# Substitutions in a minibinder against a haem-NO-binding protein

The surface the binder covers is a patch of helices, strands and loops on a haem-NO-binding protein from Rhodobacterales, possibly one domain of it. All structures and binding effects here come from computer prediction, not laboratory measurement.

Target: MHGLINRSIQCFLRDTYGAAIWAATAREAGLGFDSFETMLTYDATLTDAVIDAAARLLNRSRDSVLEDLGTYLVSHRNAQAVRRLLRFGGVTYADFLHSLEDLPGRARLALPDIDLPVFEVVDHSPTEFALICRSPLAGIGHVLVGLLRAMADDYGVLSLVEHRGLCEGGEVVAIILAETAFSEGRRFDLARSAVAVG

Starting 77-residue binder: SDEEEDDELMMQYLKIRIENYKWILRRAREERGEGDDEEDERIIRLLERDIERLEERLERYERRRRENEEERRRRRQ

Predicted complex (target, then binder):
Amino acid sequence: MHGLINRSIQCFLRDTYGAAIWAATAREAGLGFDSFETMLTYDATLTDAVIDAAARLLNRSRDSVLEDLGTYLVSHRNAQAVRRLLRFGGVTYADFLHSLEDLPGRARLALPDIDLPVFEVVDHSPTEFALICRSPLAGIGHVLVGLLRAMADDYGVLSLVEHRGLCEGGEVVAIILAETAFSEGRRFDLARSAVAVG
Amino acid sequence: SDEEEDDELMMQYLKIRIENYKWILRRAREERGEGDDEEDERIIRLLERDIERLEERLERYERRRRENEEERRRRRQ
Repeated sequence: MHGLINRSIQCFLRDTYGAAIWAATAREAGLGFDSFETMLTYDATLTDAVIDAAARLLNRSRDSVLEDLGTYLVSHRNAQAVRRLLRFGGVTYADFLHSLEDLPGRARLALPDIDLPVFEVVDHSPTEFALICRSPLAGIGHVLVGLLRAMADDYGVLSLVEHRGLCEGGEVVAIILAETAFSEGRRFDLARSAVAVG
Repeated sequence: SDEEEDDELMMQYLKIRIENYKWILRRAREERGEGDDEEDERIIRLLERDIERLEERLERYERRRRENEEERRRRRQ
């Protein structure tokens, strides 16, 4: 696992749950150090050990912690570079969804050995999408649920995002654009408010 | 402060988002027939979960505002 991925998880845990939780997580996972180095490569089992230890210490499911990681990457002050990179993917939320297929390839131009997911986007209709994701991180789909919900907030789009489990191609996340199906006037007002917040 | 102004704008934004999700939820419940459509029930549960998550986020901002007001009151005394 690339040290940048592990460092991002470390920062997420510290910034979301506190420095004490991070310190306890590092001890529970048996790391033997208190900080990941971005330029190193680590055994993938350390990543799982860190997430599982954090979930135990927080008395929360692994899936719930992974969902919070996805939210952190978009919404937190310390992760704004990630949010800006994702936001550059499209003018609309649908364009952003489609940009995910190319994002890992572009990131590998800068970091050839980085362990980013492989994405496939399937259009079921103008308002219904499936995102199929493959990653060495089990539960990557839950990270995407949190990330996609936070990006919908950033775009001002009312969406429904759900982990649909496993398929032969990986983890499946369903996305439904709820405003188009049920609400017309309120969608417009929401978009104006999102721009005003800025 | 600028941070408190940003928080107030975010709280207003969250309230509007919650109301829009609630409006969609009411429409989804009205359009649900008496049949046992599993997808309709799934959509309703997803809407309920999103409302709950947004309400929890709003509550965190509201708690921070109350704490800031209490701190200012203590400093004036």

Each mutant carries substitutions in the binder and is compared with the reference, the best design so far. The first reference is the starting binder, which the model cannot place reliably on the target.

## 1. R17K and L54Y

Q: Are R17K and L54Y favourable for binding?

A: No, they are predicted to be unfavourable. Helix 1 trades arginine for lysine, and helix 2 gains an aromatic ring. Neither design docks convincingly, so contacts cannot explain the loss.

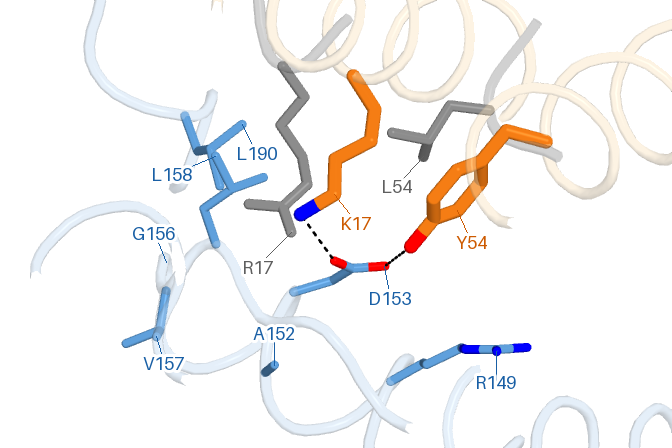
R17K and L54Y near target Arg149, Asp153 and Leu158, with old side chains gray, new ones orange and target residues blue. The close-ups each come from a single predicted structure, whose polar contacts are dashed; the discussion ignores those that don't recur across predictions.

## 2. I16T and L46I

Q: Do I16T and L46I help or hurt?

A: They hurt predicted binding. Threonine makes helix 1 more polar, and isoleucine moves a branch closer to the backbone of helix 2. Placement remains uncertain, as does the cause.

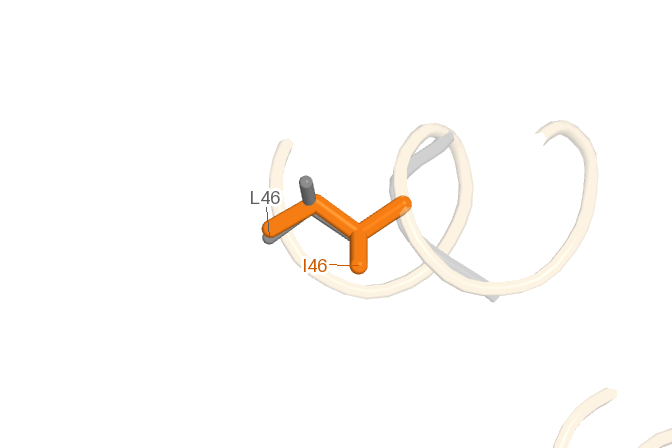
L46I, with the old binder laid onto the new pose and no target residue close enough to draw.

## 3. L9I and I24V

Q: Could L9I and I24V tighten the hold?

A: No, the modelled hold is looser. Both put β-branched residues in helix 1, and valine is a carbon smaller, but there is no trustworthy interface to interpret.

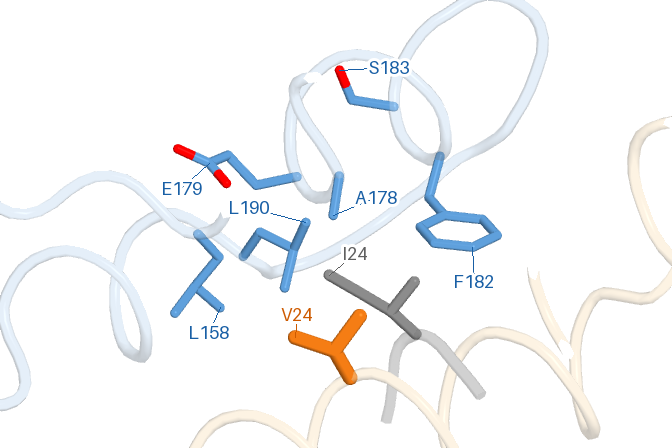
I24V near target Leu158, Ala178 and Phe182.

## 4. N20L and I24L

Q: Should I expect N20L and I24L to change binding?

A: Yes, for the worse, the model suggests. Two leucines now sit a turn apart on helix 1, one replacing a polar amide. Docking is still unresolved, and the starting binder remains the reference.

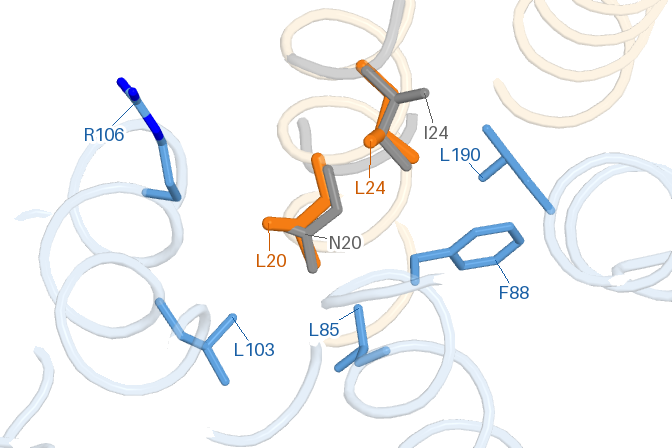
N20L and I24L near target Leu85, Phe88 and Leu103, with the old binder laid onto the new pose.

## 5. L47I and R65L

Q: What would you expect from L47I and R65L?

A: Probably stronger binding. A credible pose appears, with the binder's Ile47, on helix 2, against target Leu160, a natural hydrophobic pairing. Binder Leu65 has no lasting target contact. Either substitution could be responsible, and both enter the new reference.

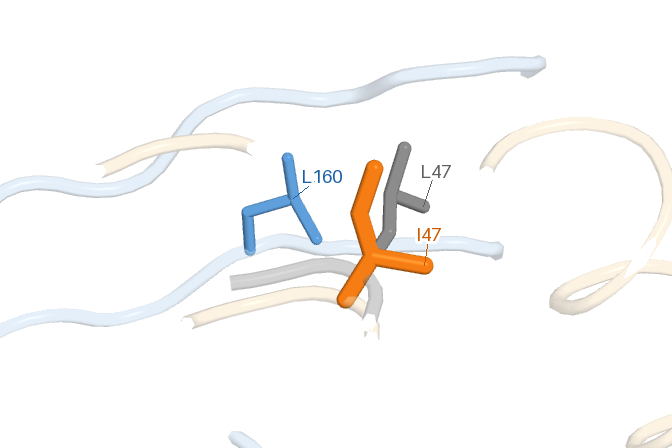
L47I beside target Leu160.

## 6. E31D and R57L

Q: Should E31D and R57L go into affinity maturation?

A: No; predicted binding falls sharply, and the pose becomes unreliable. In the reference, binder Glu31 on helix 1 has no stable target contact, while Arg57 on helix 2 forms a salt bridge with target Asp153. Leucine cannot supply that charge, a plausible cause.

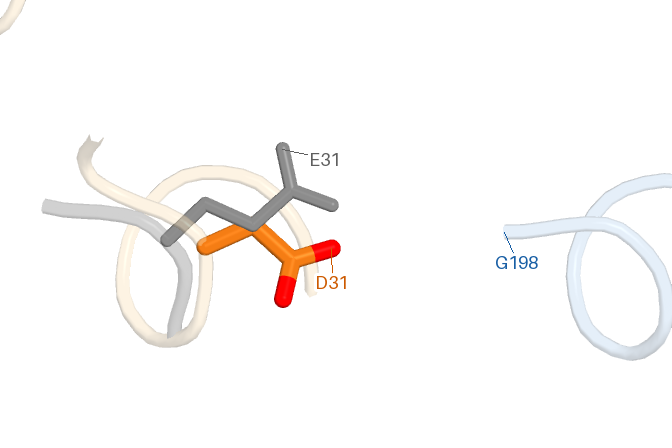
E31D near target Gly198, with the mutant laid onto the earlier pose.

## 7. R17K and Y21I

Q: Are R17K and Y21I favourable changes?

A: No, they are computed to be strongly unfavourable, leaving no dependable pose. On the reference's helix 1, Arg17 pairs with target Asp153 and hydrogen-bonds to the backbone of Val157. Binder Tyr21 rests on target Leu158 and bonds to the backbone of Ser159. Lysine offers fewer hydrogen-bond donors and isoleucine's side chain none, so both anchors may suffer.

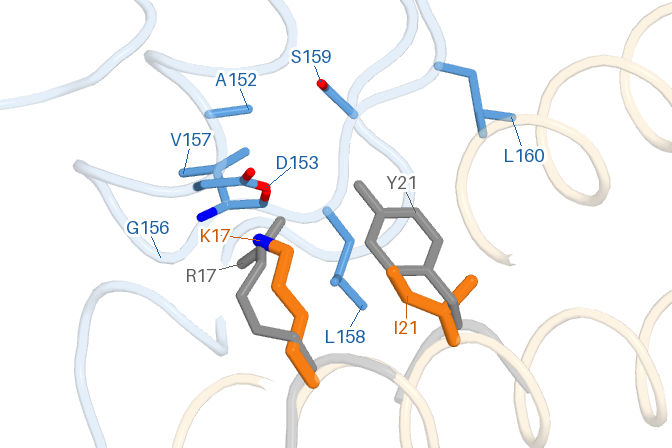
R17K and Y21I near target Asp153, Val157, Leu158 and Ser159, with the mutant laid onto the earlier pose.

## 8. R27Y and I43V

Q: Do R27Y and I43V hurt or help?

A: They hurt greatly in the prediction, and docking becomes uncertain. Beforehand, binder Arg27 on helix 1 has no persistent target contact, and Ile43 on helix 2 only grazes target Leu160. Such sparse contacts do not explain so large a loss.

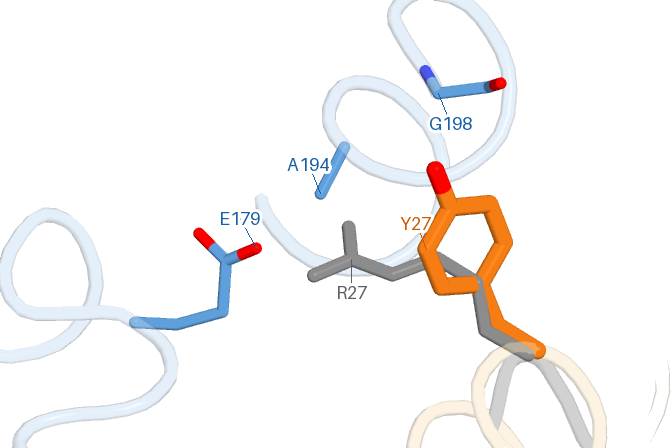
R27Y near target Glu179, Ala194 and Gly198, with the mutant laid onto the earlier pose.

## 9. R42G and I47T

Q: Could R42G and I47T give a tighter hold?

A: No, a far looser one is predicted, with no reliable placement. Glycine removes binder Arg42's salt bridge to target Glu162 and may destabilise helix 2, although it also removes a charge near target Arg164. Threonine puts a hydroxyl where binder Ile47 meets the greasy target Leu160. Either could be costly.

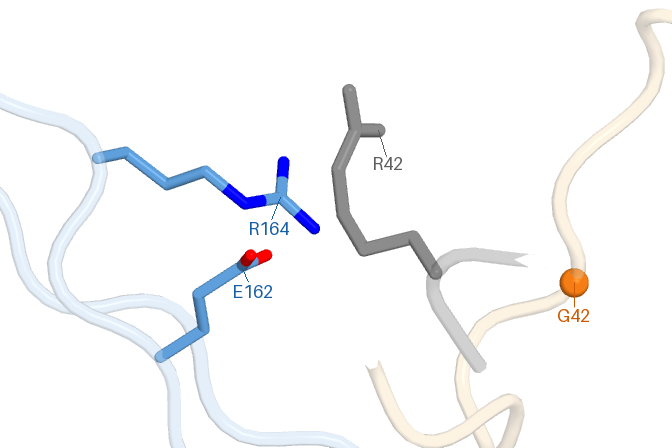
R42G near target Glu162 and Arg164, with the mutant laid onto the earlier pose.

## 10. I16L and D50T

Q: Should I expect I16L and D50T to leave binding intact?

A: No, expect it to worsen, with the pose again in doubt. In the reference, Ile16 on helix 1 has no regular target partner, and Asp50 on helix 2 just brushes target Arg149, Ser159 and Leu160. These contacts offer no clear explanation.

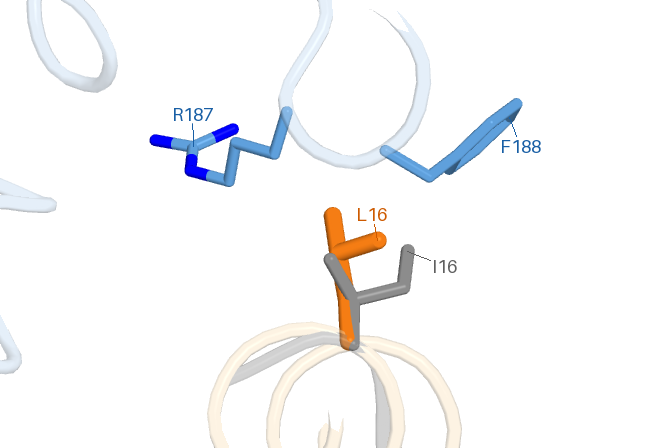
I16L near target Arg187 and Phe188, with the mutant laid onto the earlier pose.

## 11. N20Q and I24L

Q: What would you expect from N20Q and I24L?

A: Stronger binding is likely. On helix 1, Gln20 keeps the contact with target Leu158, while Leu24 keeps target Ala178 but leaves Leu158. Binder Glu3 gains a salt bridge to target Arg77, and binder Arg17 now touches target Gly156. Glutamine and leucine both suit helices better than their predecessors, which may help, though I24L also appears in the losing mutant 4. This becomes the reference.

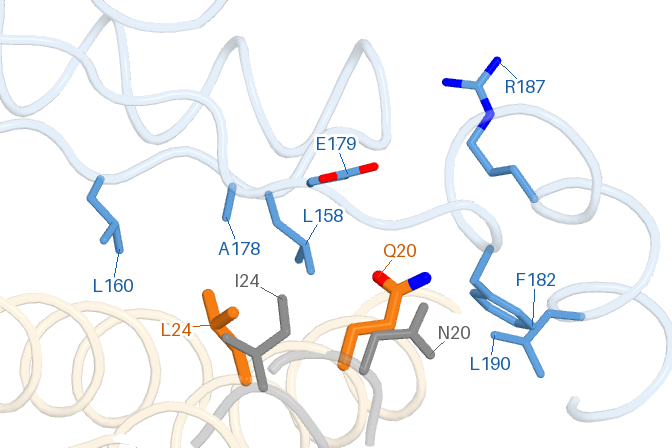
N20Q and I24L near target Leu158, Ala178 and Phe182.

## 12. R17K and R42Y

Q: Do R17K and R42Y belong in affinity maturation?

A: No; they seem to undermine predicted binding severely. Binder Lys17 keeps the salt bridge to target Asp153 but loses arginine's packing and its bond to the Val157 backbone. Binder Tyr42 meets target Glu162 with a hydrogen bond instead of a salt bridge. The binder shifts, trading several other polar contacts. All three R17K mutants lose, suggesting that charge alone is insufficient there, though none isolates it.

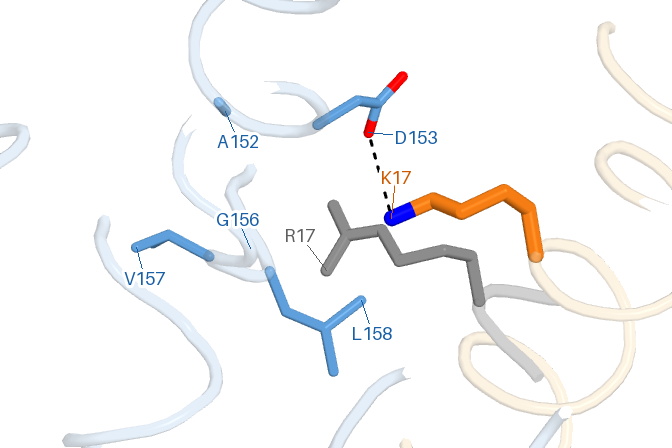
R17K beside target Asp153, Gly156 and Val157.

## 13. R53Q and R57S

Q: Are R53Q and R57S favourable?

A: No, the model finds them highly unfavourable. Both helix 2 arginines form salt bridges with target Asp153 in the reference. Gln53 only skims target Glu67, Asp68 and Arg149, and Ser57 has no sustained contact. As the binder moves, its Asp50 pairs with target Arg149 and its Ile43 leaves target Leu160. Losing positive charge at this acidic patch probably matters.

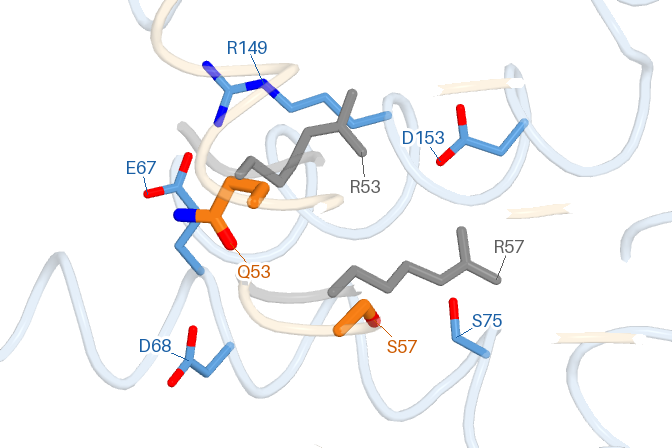
R53Q and R57S near target Glu67, Asp68, Arg149 and Asp153.

## 14. L9A and D50T

Q: Do L9A and D50T help or hurt?

A: They help predicted binding. Position 9 on helix 1 has no steady target partner before or after, and binder Thr50 lightly touches target Arg149 and Leu160. The gain may come from a shifted pose: binder Arg17 bonds to the target's Ala152 backbone, and binder Trp23 and Leu24 settle on target Phe182 and Leu158. Binder Arg53 loses its bridge to target Asp153. D50T also appears in the losing mutant 10, so context seems to matter. Both substitutions join the reference.

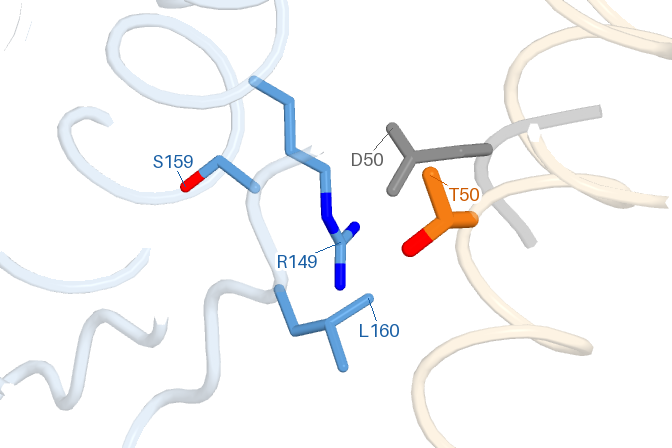
D50T beside target Arg149, Ser159 and Leu160.

## 15. A9Y and R60E

Q: Could A9Y and R60E tighten the hold?

A: No, the computed hold loosens, and the pose shifts. Binder Tyr9, like alanine, finds no lasting partner. On helix 2, Arg60 bridges to target Asp68 despite lying near the target's own Arg60, whereas glutamate engages neither. The lost bridge may outweigh the relieved repulsion.

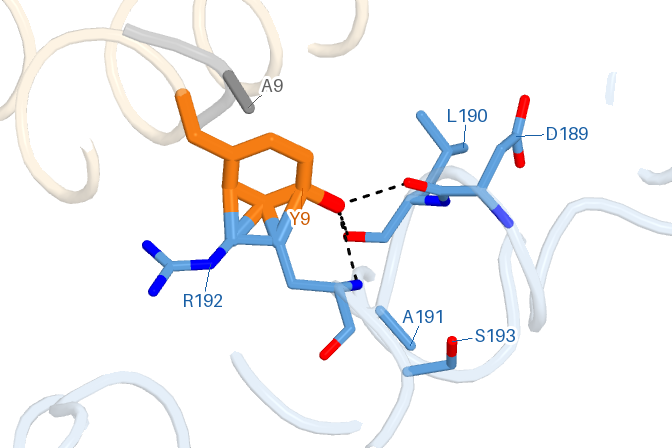
A9Y near target Asp189, Leu190 and Arg192.

## What the target wants

Mutant 14 is the best overall, carrying L9A, N20Q, I24L, L47I, D50T and R65L. It has a confidently modelled interface and far better predicted binding than the start.

Final binder: SDEEEDDEAMMQYLKIRIEQYKWLLRRAREERGEGDDEEDERIIRLIERTIERLEERLERYERRLRENEEERRRRRQ

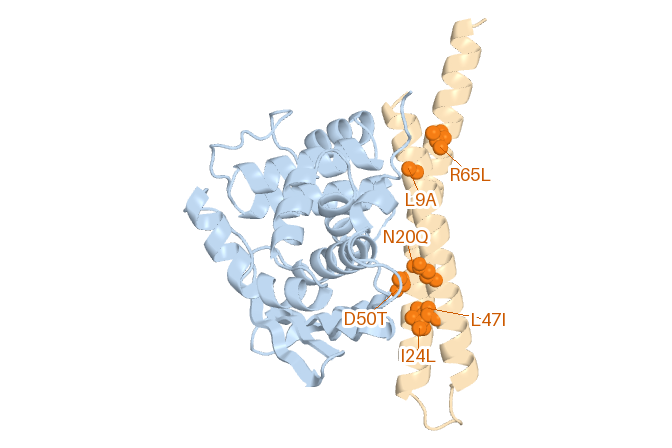
The final complex, with the target pale blue, the binder pale orange and side chains that differ from the start as orange spheres.

The predictions favor arginine at binder positions 17 and 57 for target Asp153, with Arg17 also bonding to the neighbouring backbone. Binder Arg53 and Arg60 serve the target's Glu67–Asp68 patch, and binder Arg42 serves target Glu162. Binder Asp7 supplies the opposite charge for target Arg77.

On the target's strands and adjoining loop, they favor close packing. The binder's hydrophobic Ile43, Leu46 and Ile47 cover Leu160, while its Gln20, Tyr21, Trp23 and Leu24 cover Leu158, Ala178 and Phe182. Binder Tyr13 and Tyr21 add hydrogen bonds to the target backbone.

Since every substitution comes paired, individual roles remain inferences. With that caution, the predictions favor avoiding lysine at binder position 17, loss of the salt-bridging arginines, loss of tyrosine at 21, and a polar side chain at 47.